# Side-chain substitutions in a minibinder against a diguanylate cyclase

The target is a diguanylate cyclase from Thalassotalea marina, possibly just one domain of it.

Target sequence: MTGLPNRKALFKRLEKQRADAITILYCDLDKFKAANDQHGHVIGDKLLKQFATNLQQKFGIENSYRLGGDEFIALYHLQFNENELITLRQELAMGLSEFKVGVSFGHHQLLPDETPDHGLHEADIMMYRDKTTREEQTIRAFPKKYRKVPREDST

Starting binder: DQRRRNYDRMAERVRPVLNRYLDDVERGRTDGALDRLRRDLRDVGNENREKIGDPEWEVEFYDRRRGYRADIHFAYNERTGRVDLPYLRIERQ

The predicted pose of the binder on its target:
């Protein structure tokens, strides 16, 4: 359906000998169940495919995985600073926001002797904290409603 | 429409900036926290200036779990070519 490799492929990749540190990005789609319930599973599948496309365009298909449902993994070596993570969230959410679906993620740099299970667990914990924090917030941006500009040139 | 989507995208860029500030404050990391917040908010404003198009706009933020409200006013300064923050209020409810 999304064309991404699955959990088995992810573990096979991570269990191979790793010379360099690799970072796990654990992703989840905010309010995906609600979107699926409201718009039906055809739209839900479209959203999953759109996110999968966003993920592989950013990280490459060999570094992008779907674990099931709306949970996805990306693997990468370069570190993102906090501003870059802000931009990353927007890039990964492209095409999702019109259905009120967002992206939560957590990251964890997997140490050379750390098990894949432990590394995934740490990234998952961070993703869950990100998700729950954002669920308890509302944010809105809008033009200034009363832009009373007393203009010298408003004649 | 595209104008509303641009505003929604702008708001989502502000959210993590506010979260970093609130995390710092709640962990007692207050030295320079407000200055970093203002800098980061101006960066978001400048990055989104062309897509927003309006000379002035606002962001409202509520965090129910931590009990905070933020009100931010962005304004394009034609003299400097940069976005300013003429109003920034963050308060515990």
């Amino acid at each position: 359906m999304t064309g991404l490799p699955n959990r088995k492929a992810l573990f096979k990749r991570l269990e191979k000998q790793r010379a360099d540190a690799i970072t796990i990005l654990y992703c989840d789609l905010d309010k995906f169940k609600a979107a699926n319930d409201q718009h039906g599973h055809v739209i839900g599948d479209k959203l999953l495919k759109q996110f999968a496309t966003n993920l592989q365009q950013k990280f490459g298909i060999e570094n992008s995985y779907r674990l099931g449902g709306d949970e996805f993994i990306a693997l990468y070596h370069l570190q993102f600073n906090e501003n870059e993570l802000i931009t990353l969230r927007q890039e990964l959410a492209m095409g999702l926001s019109e259905f009120k679906v967002g992206v939560s993620f957590g990251h964890h740099q997997l140490l050379p002797d750390e098990t894949p299970d432990h590394g995934l667990h740490e990234a998952d914990i961070m993703m869950y904290r990100d998700k729950t924090t954002r669920e308890e917030q509302t944010i809105r941006a809008f033009p200034k409603k009363y832009r009373k500009v007393p203009r010298e040139d408003s004649t | 429409d595209q104008r509303r989507r641009n505003y929604d995208r702008m708001a989502e860029r502000v959210r993590p900036v506010l979260n970093r500030y609130l995390d710092d404050v709640e962990r007692g990391r207050t030295d320079g926290a407000l200055d970093r917040l203002r800098r980061d908010l101006r960066d978001v404003g400048n990055e989104n200036r062309e897509k927003i198009g309006d000379p002035e706009w606002e962001v409202e933020f509520y965090d129910r779990r931590r009990g905070y409200r933020a009100d931010i006013h962005f304004a394009y300064n034609e003299r400097t070519g940069r976005v300013d923050l003429p109003y920034l209020r963050i308060e515990r409810q």

All structures and binding effects here come from computational prediction, and none has been measured.

## The first strand and its surroundings

Step 1 makes Glu12→Gln and Asp63→Asn in the starting binder, our initial reference. Glu12, on the first helix, forms a salt bridge with target Arg134, while Asp63, on the first strand, hydrogen-bonds to target Gln137. Against that baseline, the pair lowers predicted affinity. No reliable binding mode emerges. Losing either carboxylate could be responsible, and neither substitution is kept.

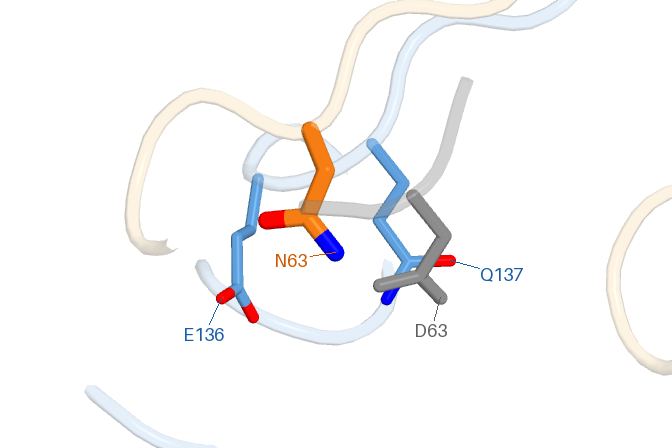
Asp63→Asn near target Glu136 and Gln137, with the old side chain gray, the new one orange and target residues blue. In every panel, a dashed line is a polar contact in that particular model; the description keeps to bonds found in a majority of the models.

Step 2 combines Pro55→Trp and Glu60→Val. Loop residue Pro55 has no consistent target contact, whereas strand residue Glu60 makes a salt bridge and a backbone hydrogen bond with target Arg140 and rests on target Phe142. Carrying both, the binder is predicted to bind much like the reference, which stays. The binder shifts, with Trp55 finding no lasting partner and Val60 keeping the backbone bond while lying against target Tyr128, Arg140 and Phe142. That packing may offset the lost salt bridge.

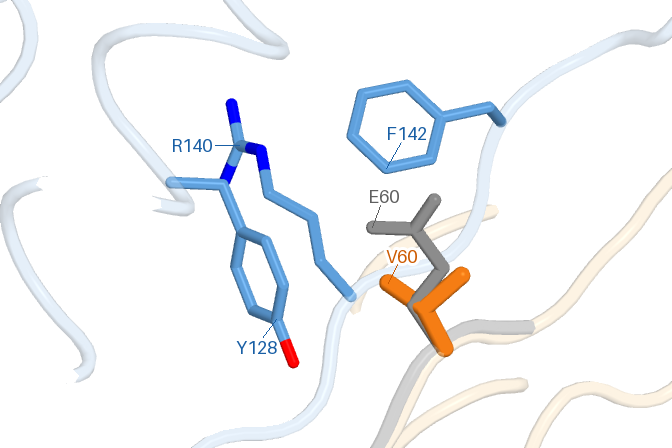
Glu60→Val near target Tyr128, Arg140 and Phe142, with the old binder overlaid on the new pose.

Step 3 tries Pro55→Asn alone at that same noncontacting position. This variant is a far weaker binder in the model and is dropped. It cannot be placed confidently, so contacts offer no explanation. Perhaps asparagine favors an unsuitable loop shape that proline and tryptophan avoid.

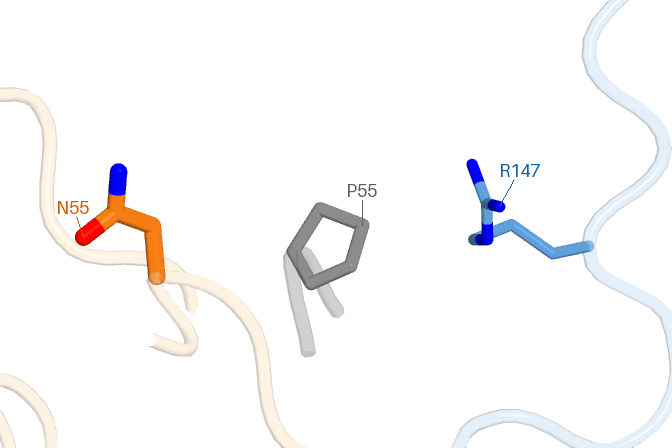
Pro55→Asn overlaid on the earlier pose, with target Arg147.

Step 4 pairs Ala11→Tyr with Asp63→Gln. Ala11 sits on the first helix against target Ile139 and Arg140, and Asp63 bonds to target Gln137. The computed result is much weaker binding, so the reference stands. There is no trustworthy pose to inspect, but tyrosine may crowd a tight spot, or glutamine may spoil the hydrogen bond.

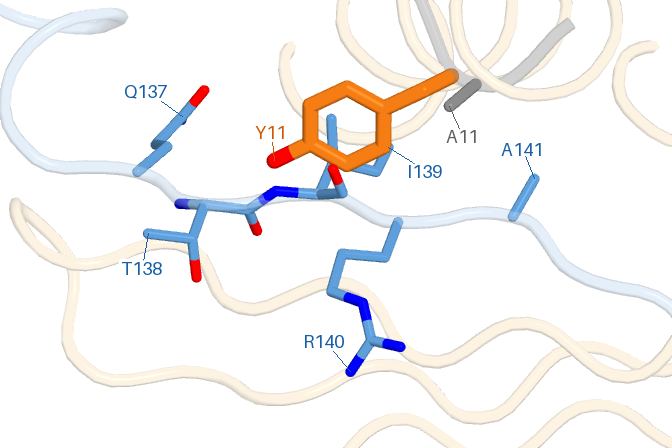
Ala11→Tyr overlaid on the earlier pose, beside target Gln137 through Ala141.

## The first helix and the strand beside it

Step 5 introduces Pro16→Asp and Arg20→Leu on the first helix. Pro16 touches target Ile86, and Arg20 pairs with target Glu82. In a word, the prediction is better, and this becomes the reference. Asp16 still touches target Ile86 and adds salt bridges to target Arg89 and Arg134, while Leu20 lies against target Glu82 and Ile86. Charge pairing, nonpolar packing and removing a proline from a helix could all contribute.

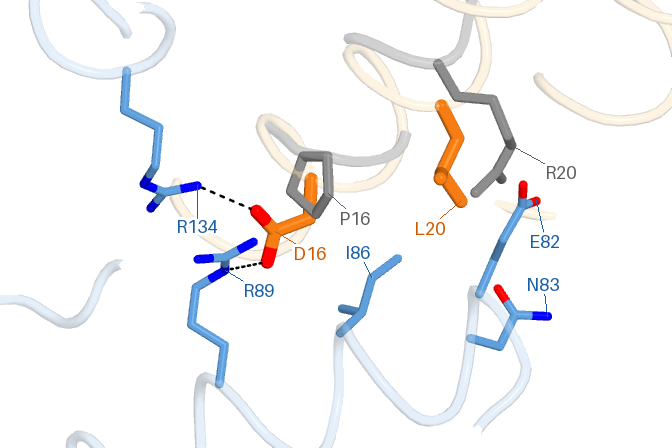
Pro16→Asp and Arg20→Leu with target Glu82, Ile86, Arg89 and Arg134.

Step 6 tests Glu12→Gln with Arg66→Phe. Glu12 pairs with target Arg134, and loop residue Arg66 only grazes target Thr133 and Gln137. Together they are a predicted loss for binding and are discarded. Gln12 merely brushes target Arg134 and Ile139, and Phe66 has no regular partner. The missing salt bridge is a plausible cause, though it is not isolated.

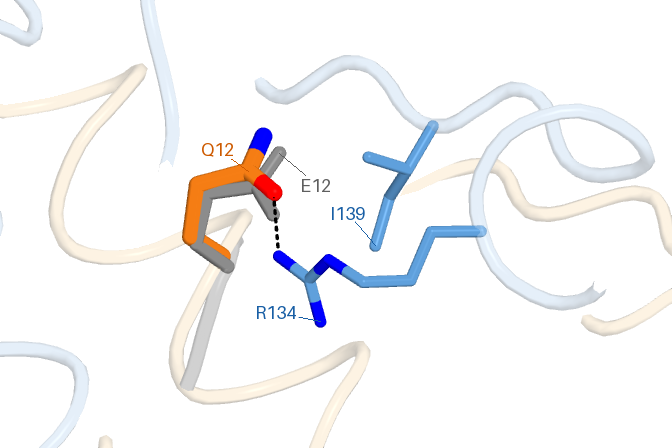
Glu12→Gln beside target Arg134 and Ile139.

Step 7 makes Asp16→Pro, removing the acid that contacts target Ile86, Arg89 and Arg134. Relative to the reference, this lowers modelled affinity. Pro16 makes no persistent contact, and binder Leu20 loses its hold on target Glu82 and Ile86. Asp16 therefore matters in its own right and stays, perhaps also helping to seat the next helical turn.

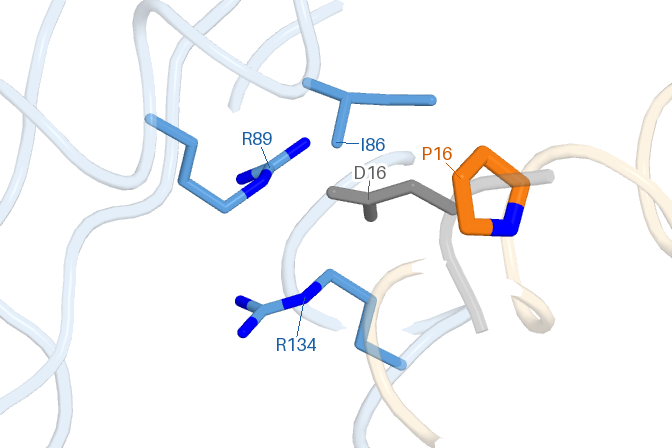
Asp16→Pro with target Ile86, Arg89 and Arg134.

Step 8, Asp16→Asn, keeps roughly the shape of that salt-bridging residue but removes its charge. With it, the binder is expected to bind worse than the reference. Asn16 still touches target Ile86, but meets target Arg89 and Arg134 through ordinary hydrogen bonds. As with proline, the missing negative charge seems costly, and Asp16 is retained.

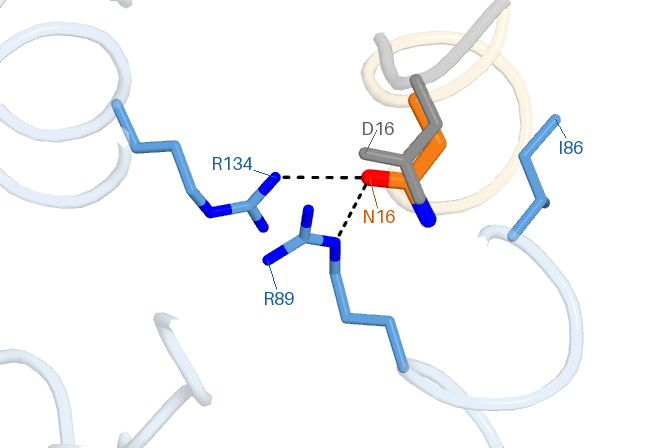
Asp16→Asn with target Ile86, Arg89 and Arg134.

Step 9 is Val17→Ile, at a first-helix position that just brushes target Ile86. The variant is a stronger predicted binder and becomes the reference. Ile17 makes similarly faint contact, and binder Arg15 stops packing against target Arg134, so the contacts do not explain the gain.

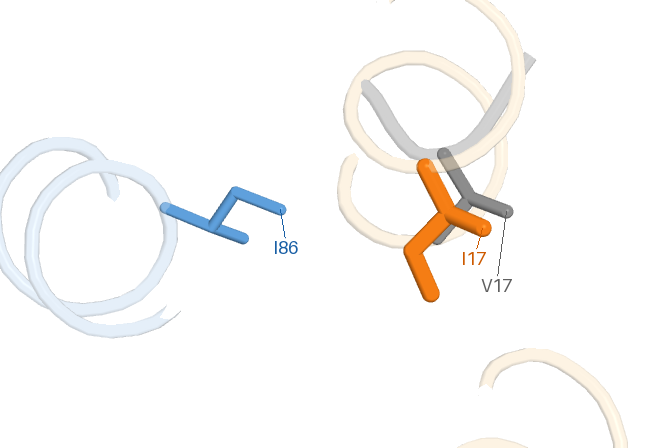
Val17→Ile next to target Ile86.

Step 10 combines Arg15→Pro and Glu60→Asp. Arg15 hydrogen-bonds to target Gln137 and leans on target Ile139. Glu60 contacts target Arg140 and Phe142 and here pairs with target Arg147. The calculation gives far weaker binding, and both are rejected. Pro15 keeps only the contact with target Ile139, while Asp60 keeps the backbone bond and packing but loses the salt bridge. Proline may distort the helix, and the shorter acid may add to the damage.

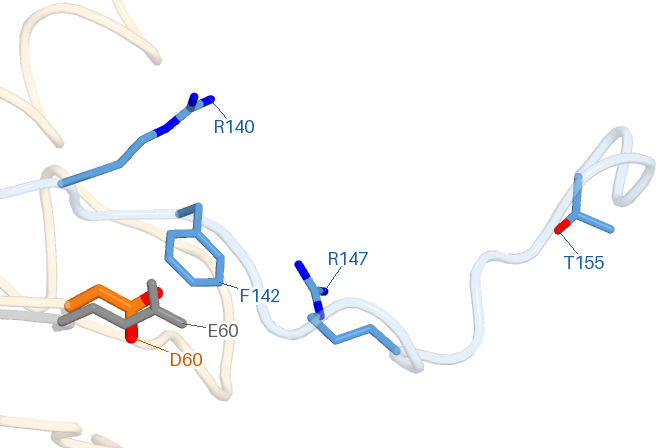
Glu60→Asp with target Arg140, Phe142 and Arg147.

Step 11 makes Asp63→Leu alone, replacing a hydrogen-bonding partner of target Gln137. I would sum up the prediction as much worse, so Asp63 stays. No dependable complex is found. Leucine's side chain cannot hydrogen-bond, and since the asparagine and glutamine variants also fare badly, albeit with second substitutions, this site probably prefers a short carboxylate.

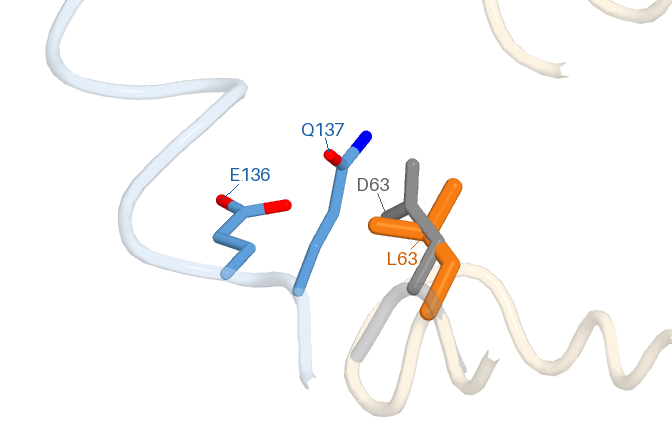
Asp63→Leu beside target Glu136 and Gln137.

Step 12, Ile17→Ala, trims the side chain that skims target Ile86. It is a large predicted gain for binding and gives the new reference. Ala17 itself still makes little contact, but binder Leu20 now reaches target Leu85 and binder Arg15 again packs against target Arg134. The helix may settle differently, although size alone cannot explain why isoleucine also beats valine. Binder Glu12 loses its salt bridge here, so that interaction appears dispensable.

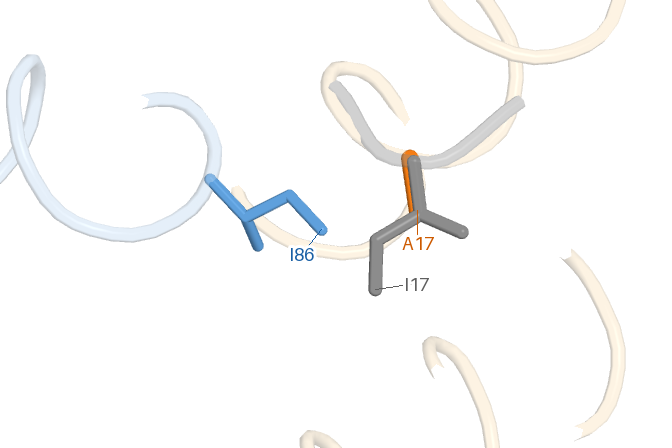
Ile17→Ala next to target Ile86.

Step 13 brings Arg13→Met and His73→Leu. Arg13, on the first helix, hydrogen-bonds to target Thr87, and His73, on the second strand, hardly reaches target Lys144. The pair raises computed affinity over the reference and is carried forward. Met13 rests on target Ile86, while Leu73 remains peripheral. A flexible nonpolar side chain plausibly suits the isoleucine, but the two effects cannot be separated.

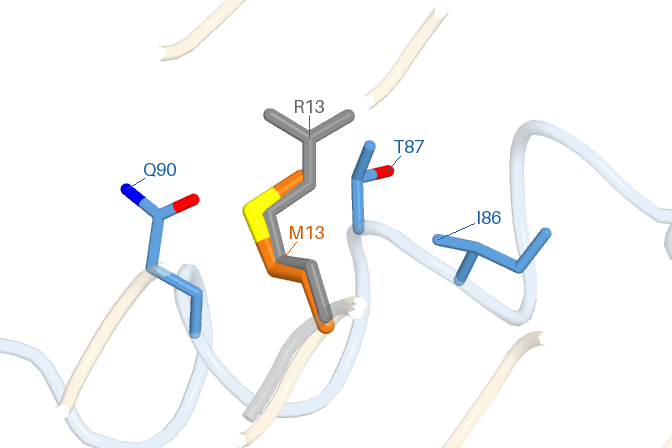
Arg13→Met with target Ile86, Thr87 and Gln90.

Step 14 applies Met13→Arg and Glu60→His. Met13 touches target Ile86, and Glu60 now forms salt bridges with target Arg140 and Arg147. With these substitutions, the binder is modelled to bind far worse, leaving the reference unchanged. The pose moves and Arg13 has no stable partner. His60 keeps the backbone bond and meets target Tyr128, but makes neither salt bridge. Losses on both helix and strand may add up.

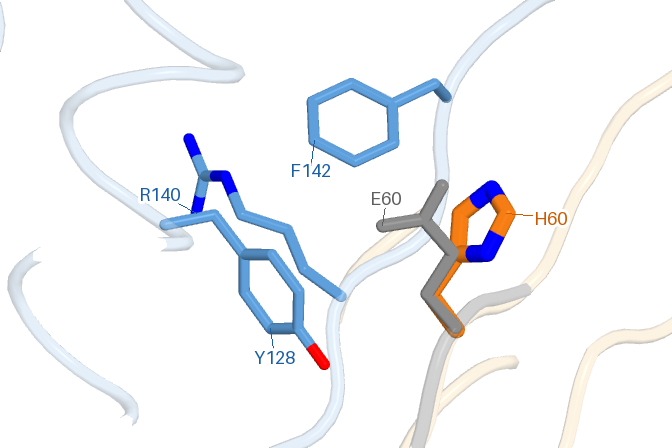
Glu60→His near target Tyr128, Arg140 and Phe142, with the old binder overlaid on the new pose.

## The flanking loop and both helices

Step 15, Asp54→Glu, lengthens a loop residue lying against target Pro143. The variant is predicted to be about as effective as the reference and is not adopted. Glu54 makes the same contact, suggesting that there is room for an extra methylene but no use for it.

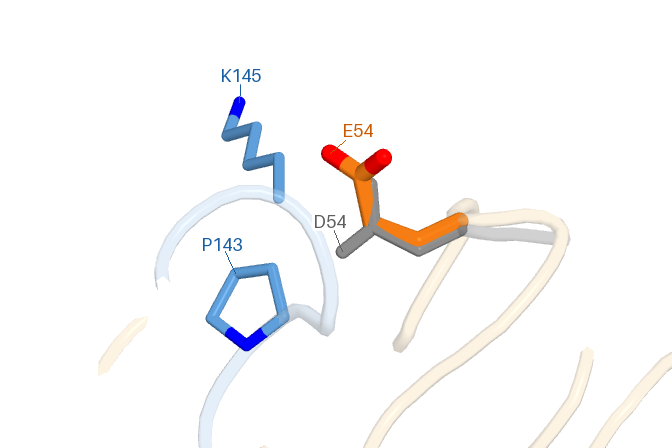
Asp54→Glu near target Pro143 and Lys145.

Step 16 makes Asp43→Lys on the binder's second helix and Arg89→Tyr on its fourth strand. Asp43 grazes target Asn83, and binder Arg89 has no regular target contact. Computed binding is essentially unaltered, so the reference holds. Tyr89 stays uninvolved. Lys43 reaches target Asn83 and Ile86, but binder Met13, Asp16 and Ala17 lose contact with that isoleucine, so the changes may cancel.

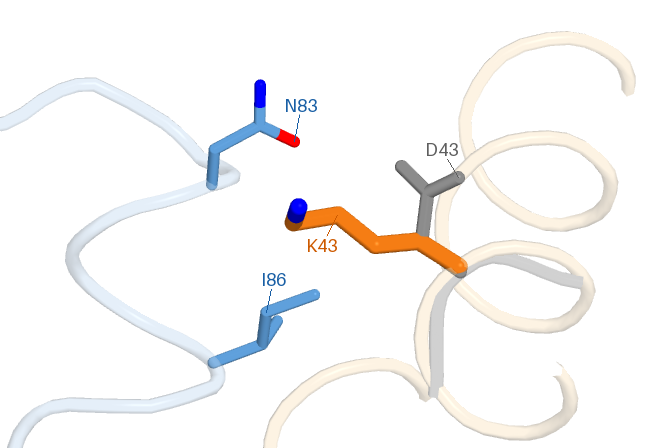
Asp43→Lys with target Asn83 and Ile86.

Step 17 pairs Tyr7→Ile with Asn19→Ser on the first helix. Tyr7 spans target Ala141, Phe142 and Pro143, while Asn19 hydrogen-bonds to target Gln137. The one-word prediction is worse, and neither is kept. Ser19 preserves the hydrogen bond, but Ile7 reaches only target Ala141. Losing the broad aromatic ring seems the likelier cause.

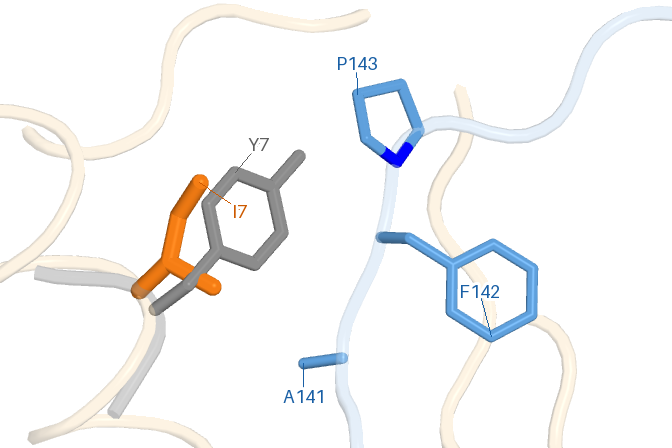
Tyr7→Ile with target Ala141, Phe142 and Pro143.

Step 18 combines Met13→Arg and Asp24→Ala on the same helix. Met13 lies against target Ile86, and Asp24 sits near the like charge of target Glu82. The pair is a modelled loss for binding and is set aside. Ala24 has no lasting contact. Arg13 hydrogen-bonds to target Thr87 and the backbone of target Ile86, while binder Ala17 and Leu20 come away from that isoleucine. Lost packing may outweigh any relief of repulsion.

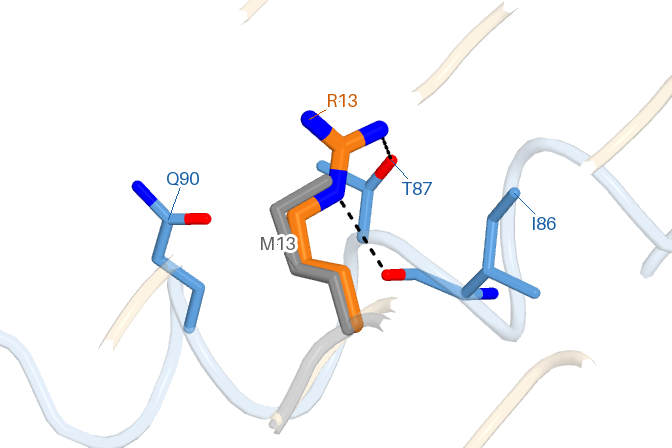
Met13→Arg with target Ile86, Thr87 and Gln90.

## What the target wants from a binder

The best design is the one from step 13, carrying Arg13→Met, Pro16→Asp, Val17→Ala, Arg20→Leu and His73→Leu. Its interface is confidently modelled, and it is predicted to bind far better than the start.

Final binder: DQRRRNYDRMAEMVRDALNLYLDDVERGRTDGALDRLRRDLRDVGNENREKIGDPEWEVEFYDRRRGYRADILFAYNERTGRVDLPYLRIERQ

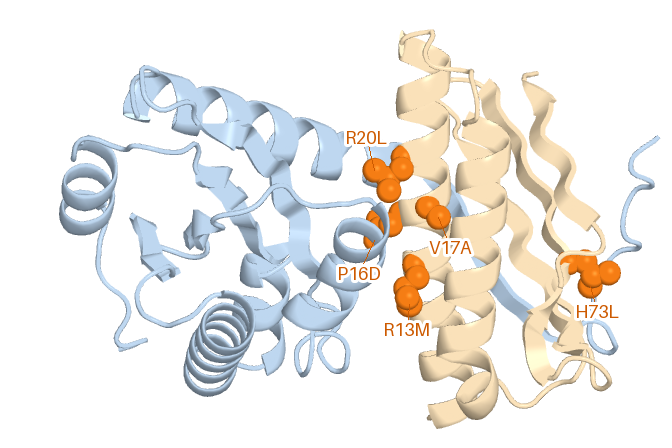
The final complex, with the target pale blue, the binder pale orange and side chains that differ from the start as orange spheres.

The predictions favor a binder that pairs its backbone, at positions 56 to 64, with the target stretch from Glu136 to Lys144. Along it, they favor Asp63 facing target Gln137. Glu60 suits target Arg140 and Arg147, although valine is tolerated in one paired substitution.

On the binder's first helix, the clearest preferences are a negative charge at 16, near target Arg89, and alanine at 17. Paired substitutions suggest, less firmly, nonpolar Met13 and Leu20 around target Ile86, an aromatic ring at 7, a small side chain at 11 and keeping Arg15.

The predictions argue against leucine at binder position 63, asparagine at 55, and proline or asparagine at 16. Proline at 15 and arginine at 13 are probably best avoided too.